Biochemist: Which surface does this minibinder cover on its target, a DUF4625 domain-containing protein from Bacteroidota?

Target: MKNYLLAFSFLALLAGCNKDKFQTAPQLTLLEAGNLEVPYGGALRLRLEFTDKEGDVDDTLFIRRVRINQRSTPTVRDSLKIKVPDFPDRNKGEIVLDLTYQNYLISSAAPLNVPNTNPPVKESDSLIYKFVLKDKAGNKSDTLVVNGIVVQRR

Starting binder: SDDEEIDGNVFVVIRKDGSAELYVAKTLEEVLSVPNWLLILRPGVKTKAELKRFVKAFRKWVKRQEAQ

Computed backbone of the complex, before any changes:
């Protein structure tokens, strides 16, 4: 009757593992976007918030552009991979991005004319921008999606 | 004291060439004039104690980027 002490030791270790495993993933949210209808030659400014529970672990911001112009096959481009420092006292911070017209918003192709316009009107570029934050351990945020971006062409 | 608020805001500017610099400035607009910036980080550092720790972490991070 004194040999049952070893059987109790193994049951306590299983109870704690499930509720904390997603707390280690970084998080990424949109705080503010400029005008999503970008005028000719303009830029789109985005302000993001990120969190990372590990204060001393480098994170990488991945940025993907998807062009969804109505009369074109959708195209996907990985735009940037950017390393960001850890924050020892704050588990969150802000990122300001400036998506400039020539480098980030328009395609290299000449814009098509909108049918039945006089004078001719150029078709806008339509974009989706996607953001993922990945920590050193390989944990990824949910994909932050900024859609409804319309860039005026001439 | 260590809990004393800093005079300004902390920014980290990452440039298109991958270089990074830390600034203490009153406004974001002052930092927007930095040439060739790609993104600006606002770590939300408020006190002098937090700034000391962030500067230490930032310098270590810069060395890791240069070693790669």
């Amino acid at each position: 009757m004194k040999n049952y002490l070893l059987a109790f030791s193994f049951l306590a270790l299983l109870a704690g593992c499930n509720k904390d495993k997603f707390q280690t993933a970084p998080q990424l949210t949109l705080l503010e976007a400029g005008n999503l209808e970008v005028p000719y030659g303009g830029a789109l400014r985005l302000r993001l918030e990120f969190t990372d529970k590990e204060g001393d672990v480098d994170d990488t911001l991945f940025i993907r552009r998807v062009r969804i112009n109505q009369r074109s096959t959708p195209t996907v481009r990985d735009s940037l991979k950017i390393k960001v420092p850890d924050f020892p006292d704050r588990n969150k911070g802000e990122i300001v991005l400036d998506l400039t017209y020539q480098n980030y918003l328009i395609s290299s192709a000449a814009p098509l004319n909108v049918p039945n316009t006089n004078p001719p009107v150029k078709e806008s570029d339509s974009l989706i921008y996607k953001f993922v934050l990945k920590d050193k351990a390989g944990n990824k945020s949910d994909t932050l999606v900024v859609n409804g971006i319309v860039v005026q062409r001439r | 004291s260590d809990d004393e608020e800093i005079d300004g805001n902390v920014f980290v500017v990452i440039r298109k060439d991958g270089s990074a610099e830390l600034y203490v400035a009153k406004t974001l607009e002052e930092v927007l004039s930095v040439p060739n910036w790609l993104l600006i980080l606002r770590p939300g550092v408020k006190t002098k104690a937090e700034l000391k720790r962030f500067v230490k972490a930032f310098r270590k991070w810069v060395k890791r980027q240069e070693a790669q």

Structural biologist: It lies along the target's strands around Ile82 and Val96, pairing its third strand with Glu94 and Val96, while its second helix covers the loop from Pro85 to Arg90. These structures and outcomes are all computed, with no affinity measurements behind them.

Biochemist: Binder Lys16 grazes target Asn103, and Ile40 makes a backbone hydrogen bond with target Val96. Could Lys16Ile with Ile40Tyr cost the binder some grip?

Structural biologist: Yes, the predicted grip loosens. Ile16 meets target Leu80 and Tyr104, Tyr40 meets Phe50, and the binder shifts, with its Leu39 now bonding to Val96. Disturbed strand pairing may be responsible, though neither replacement is isolated.

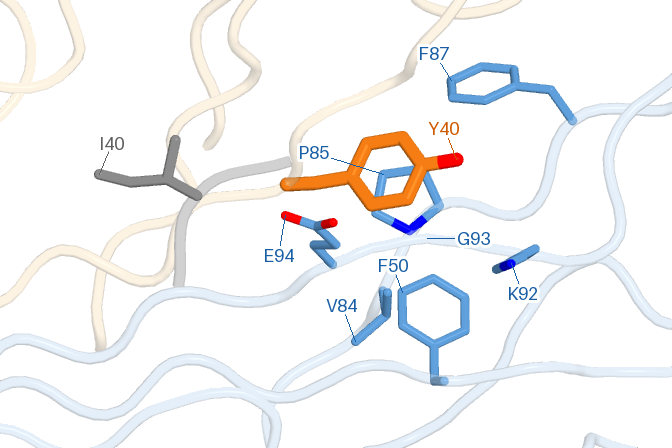
Ile40Tyr near Phe50 and Glu94, with the old binder laid onto the new pose, the old side chain gray, the new orange and target residues blue. In every panel, a dashed line is a polar contact in that particular model; the text counts only contacts that most of the models share.

Biochemist: Binder Trp37 rests against target Asp98. Is the Trp37Tyr mutant predicted to be the better binder?

Structural biologist: Yes, predicted better, and it becomes the baseline. Tyr37 keeps that packing and adds a hydrogen bond, probably because its hydroxyl is well placed for the carboxylate.

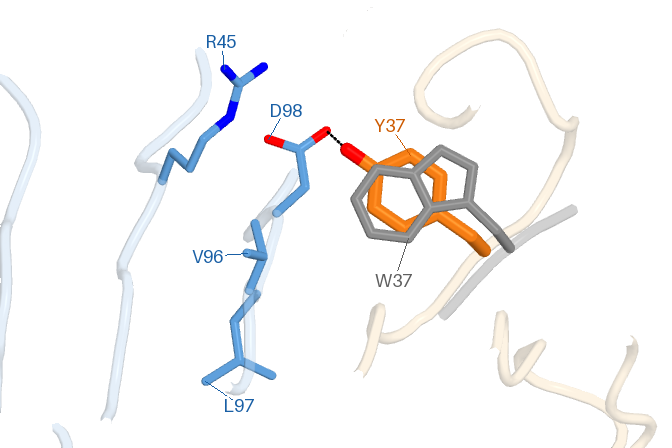
Trp37Tyr beside target Asp98.

Biochemist: Binder Ile14, Leu28, Leu32 and Phe58 touch target Ile82, Val96, Arg45 and Pro85, respectively. Is binding improved by Ile14Asp, Leu28Trp, Leu32Glu and Phe58Leu together?

Structural biologist: It appears not; predicted binding is far worse. No reliable placement emerges, so new contacts are unknown. Putting charges into hydrophobic packing is a plausible cause.

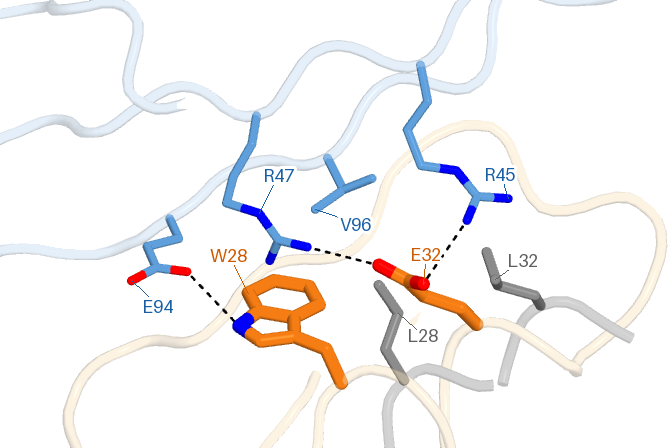
Leu28Trp and Leu32Glu near target Arg45 and Val96.

Biochemist: Binder Ile14 sits against target Ile82, and in this baseline Lys16 hydrogen-bonds to target Asn103. Could Ile14Tyr with Lys16Thr weaken the hold?

Structural biologist: No, the modelled hold stays about the same, so the baseline stands. Tyr14 keeps Ile82 and bonds to the backbone of target Lys83, while Thr16 has no lasting partner. Gains and losses may cancel.

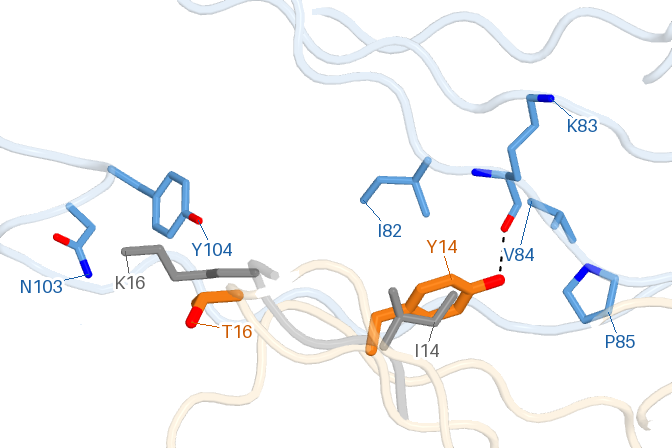
Ile14Tyr and Lys16Thr near target Ile82, Lys83 and Asn103.

Biochemist: Besides Ile14 on Ile82, binder Pro43 touches target Phe87, Arg64 pairs with Asp58 and Asp86, and Gln65 contacts Asp58 and Lys83. Does combining Ile14Phe, Pro43Leu, Arg64Ile and Gln65Ser make a better binder?

Structural biologist: No, it is predicted far worse, with no trustworthy arrangement of the complex. Removing the helix's polar links to the aspartates may matter, but the replacements cannot be separated.

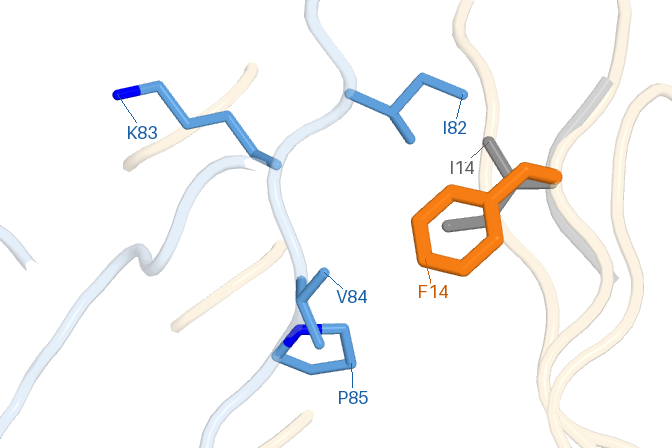
Ile14Phe near target Ile82 and Lys83, with the mutant laid onto the earlier design's pose.

Biochemist: Back to binder Ile14 on target Ile82: is Ile14Tyr alone an improvement?

Structural biologist: It appears not; computed binding worsens. Tyr14 again bonds to the Lys83 backbone, but binder Leu38 leaves Ile82 and Trp61 loses its bond to target Val84. The ring may crowd its neighbours, though why it fares better alongside Thr16 is unclear.

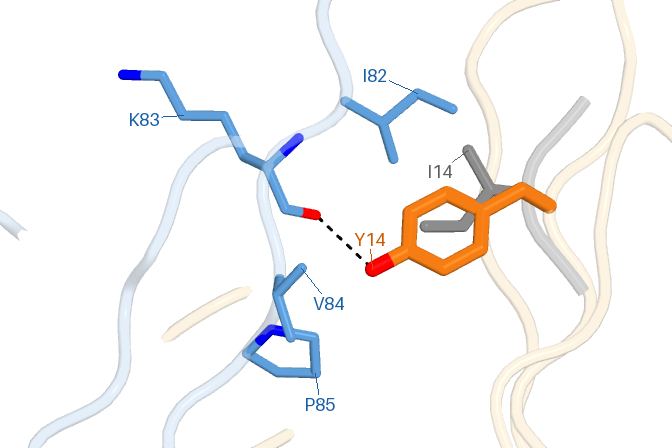
Ile14Tyr beside target Ile82 and Lys83.

Biochemist: Binder Arg42 holds target Glu94 through backbone pairing, packing and a salt bridge. Could Arg42Val loosen the grip?

Structural biologist: Yes, the predicted grip loosens. Val42 touches target Phe87 instead, and the binder shifts. The long, positive side chain probably helps keep the strands aligned.

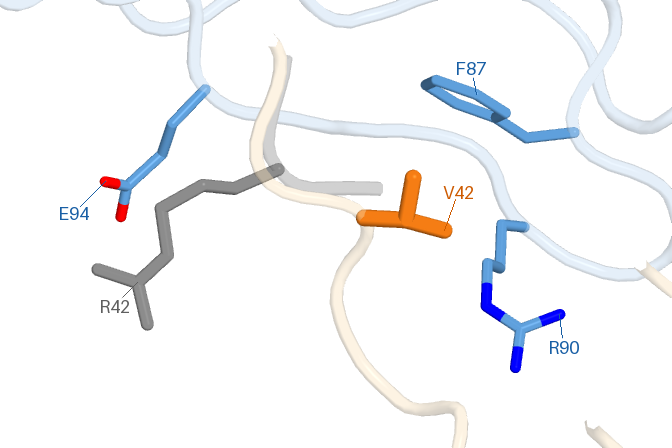
Arg42Val near target Phe87 and Glu94.

Biochemist: Binder Lys16 bonds to target Asn103, while Glu30 has no regular partner. Is the Lys16Glu, Glu30Asp mutant expected to bind better?

Structural biologist: No, it is predicted comparable and is not kept. Glu16 hydrogen-bonds to target Tyr104, and Asp30 remains unengaged. Tolerating a charge reversal suggests that position 16 needs no positive charge.

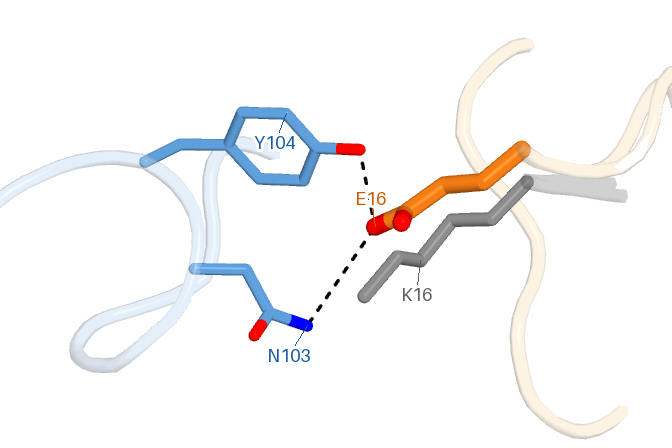
Lys16Glu near target Asn103 and Tyr104.

Biochemist: Binder Lys46 only brushes target Arg90. Is the binder improved by Lys46Gly?

Structural biologist: It appears not; predicted binding worsens. Gly46 is just as marginal a contact, so the interface offers no explanation. Glycine may make the binder's loop too flexible.

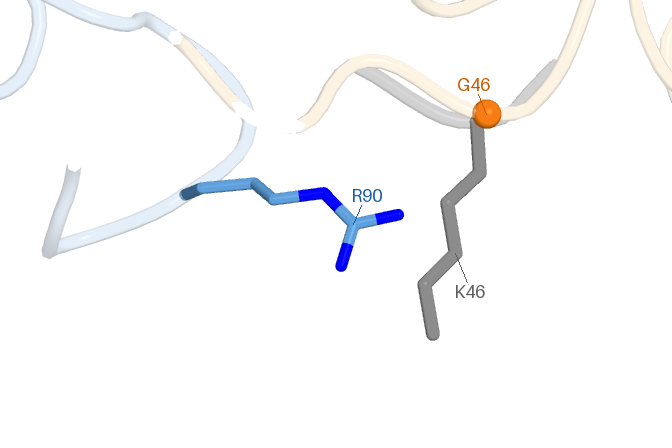
Lys46Gly near target Arg90.

Biochemist: Binder Glu50 lies against target Asp89 and forms a salt bridge with Arg90. Could Glu50Asp cost some grip?

Structural biologist: Yes, the modelled grip weakens. Asp50 merely skims target Pro88, and the salt bridge is gone. The charge is unchanged, but the shorter side chain apparently cannot reach.

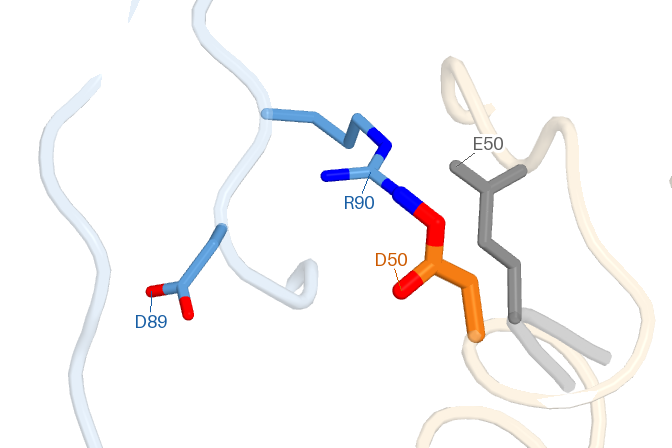
Glu50Asp near target Asp89 and Arg90.

Biochemist: Binder Leu38 touches target Ile82 and Tyr104, Val45 grazes Arg90, Glu50 pairs with Arg90, and Arg53 with Asp89. Do Leu38Met, Val45Ser, Glu50Arg and Arg53Lys give a better binder?

Structural biologist: No, it is predicted far worse. Met38 keeps both partners, Ser45 disengages, and Lys53 moves to target Pro88. Arg50 pairs with Asp89 but sits near Arg90, so repulsion may contribute.

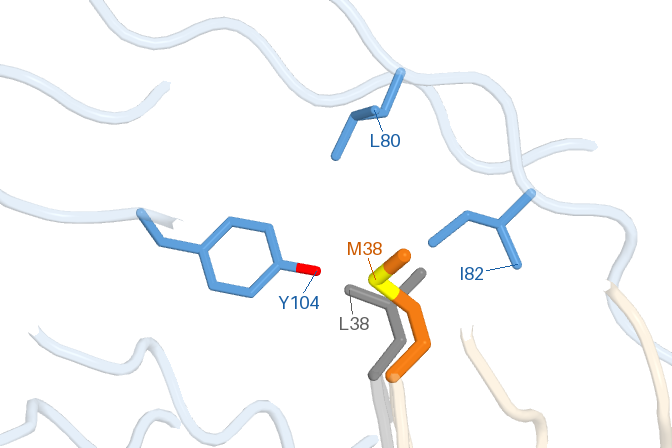
Leu38Met beside target Leu80, Ile82 and Tyr104.

Biochemist: Binder Phe58 leans on target Pro85. Does Phe58Tyr improve matters?

Structural biologist: It appears not; predicted binding hardly changes, and the baseline stays. Tyr58 has no consistent target contact, suggesting that this packing contributes little.

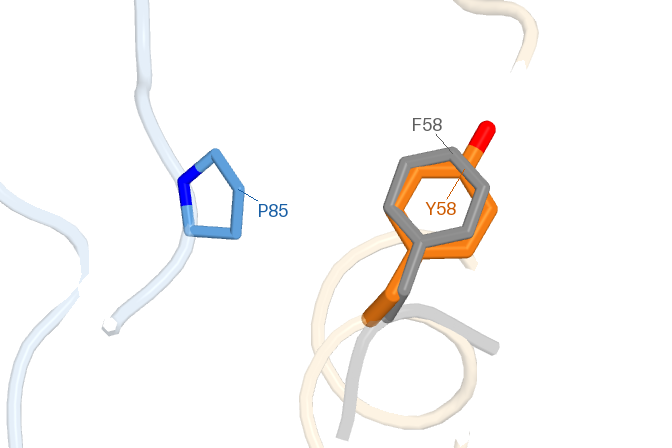
Phe58Tyr near target Pro85.

Biochemist: Could Leu38Met alone, where the binder meets target Ile82 and Tyr104, weaken the hold?

Structural biologist: Yes, the computed hold weakens. Met38 keeps both and adds target Leu80, so the contacts don't explain it. Perhaps branched leucine fits more snugly than flexible methionine.

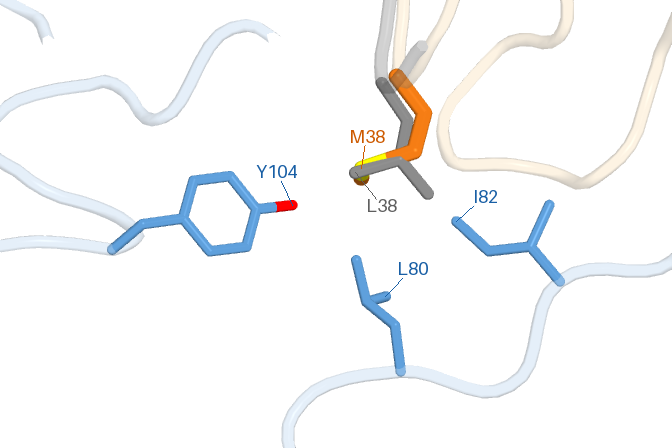
Leu38Met among target Leu80, Ile82 and Tyr104.

Biochemist: Returning to binder Glu50 and its salt bridge with target Arg90, is Glu50His predicted to bind better?

Structural biologist: No, predicted worse. His50 touches target Asp89 and Arg90 and bonds to the Pro88 backbone, but forms no salt bridge. With the aspartate and arginine mutants, that suggests both negative charge and reach matter.

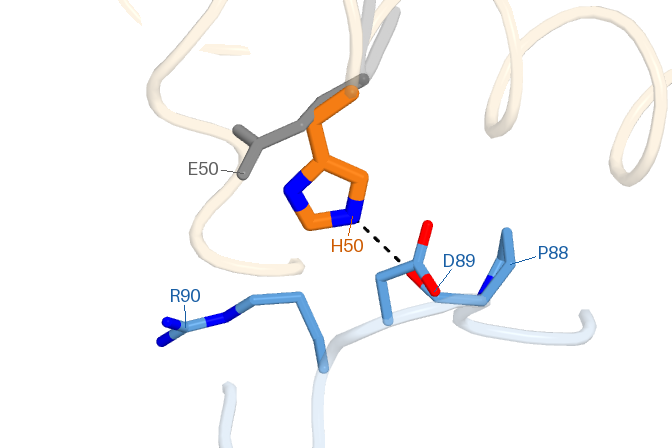
Glu50His beside target Pro88, Asp89 and Arg90.

Biochemist: Binder Lys16 still hydrogen-bonds to target Asn103. Is the binder improved by Lys16Pro?

Structural biologist: It appears so in the prediction, and this becomes the baseline. Pro16 gives up that bond and only brushes target Tyr104, so contacts don't account for the gain. Proline may stiffen the binder's loop in a useful shape.

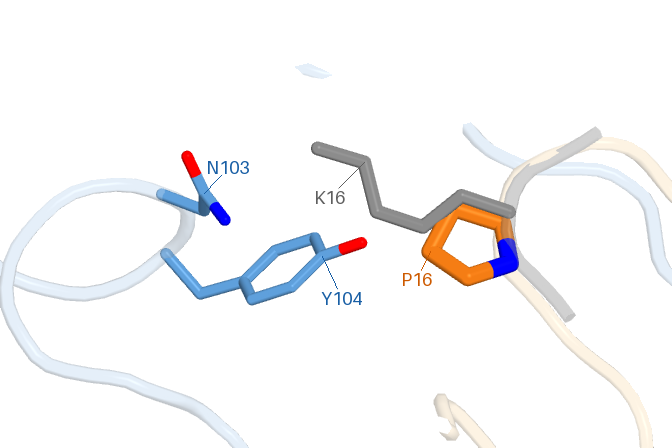
Lys16Pro near target Asn103 and Tyr104.

Biochemist: Binder Tyr37 rests on target Asp98, while Trp61 covers Lys83, Val84 and Pro85 and bonds to the Val84 backbone. Could Tyr37His with Trp61Phe cost some grip?

Structural biologist: No, the predicted grip tightens, and both enter the baseline. His37 hydrogen-bonds to Asp98. Phe61 loses the backbone bond but keeps the packing and adds target Asp58. Binder Leu38 and Leu39 also gain hydrophobic partners, so a closer fit may help, though neither replacement earns separate credit.

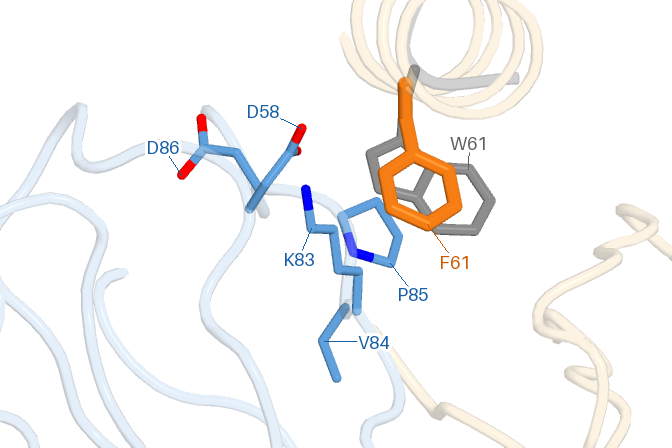
Trp61Phe against target Asp58, Lys83, Val84 and Pro85.

Biochemist: Binder Pro43 and Phe54 touch target Phe87, Gly44 bonds through its backbone to Arg90, and Phe61 covers Asp58 and Lys83 through Pro85. Do Pro43Leu, Gly44Pro, Phe54Met and Phe61Trp give a better binder?

Structural biologist: Yes, predicted better, and all are kept. Each position retains its partners, Met54 also reaches Arg90, and binder Val12 gains target Pro85 and Phe87. Fuller packing around that loop is a likely reason, but the credit is shared.

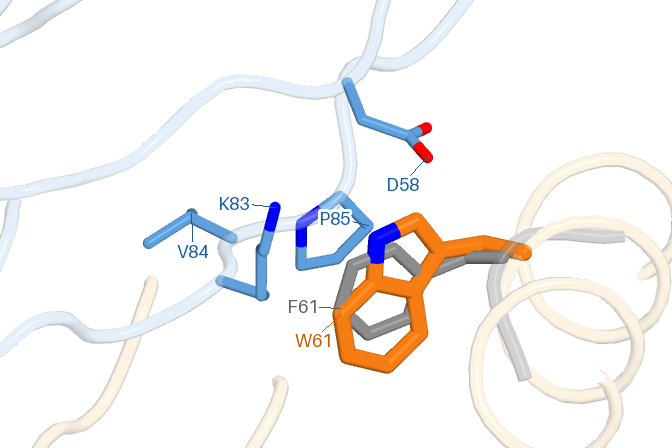
Phe61Trp against target Asp58, Lys83, Val84 and Pro85.

Biochemist: Which design is best overall?

Structural biologist: That last mutant, predicted to bind far better than the start, with a confidently modelled interface. It carries Lys16Pro, Trp37His, Pro43Leu, Gly44Pro and Phe54Met, with Trp61 restored.

Final binder: SDDEEIDGNVFVVIRPDGSAELYVAKTLEEVLSVPNHLLILRLPVKTKAELKRMVKAFRKWVKRQEAQ

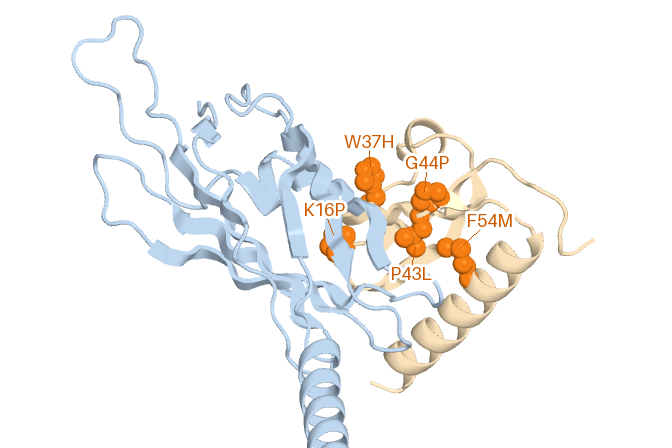
The final complex, with the target pale blue, the binder pale orange and side chains that differ from the start as orange spheres.

Biochemist: So what does this target want from a binder?

Structural biologist: The predictions favor a strand paired with target Glu94, Val96 and Asp98, with binder Ile14, Leu38, Leu39 and Leu41 covering the hydrophobic surface around Ile82 and Pro85. They favor nonpolar side chains at binder positions 43 and 54 against target Phe87, an aromatic at 61 over Pro85, a hydrogen-bonding ring at 37 for Asp98, and proline in the loop at 16. Long charged side chains suit the polar sites: binder Arg42 for target Glu94, Glu50 for Arg90 and, less certainly, Arg64 for Asp58. They disfavor shortening or neutralizing the salt-bridging residues at 42 and 50, glycine at 46, methionine at 38, and tyrosine alone at 14.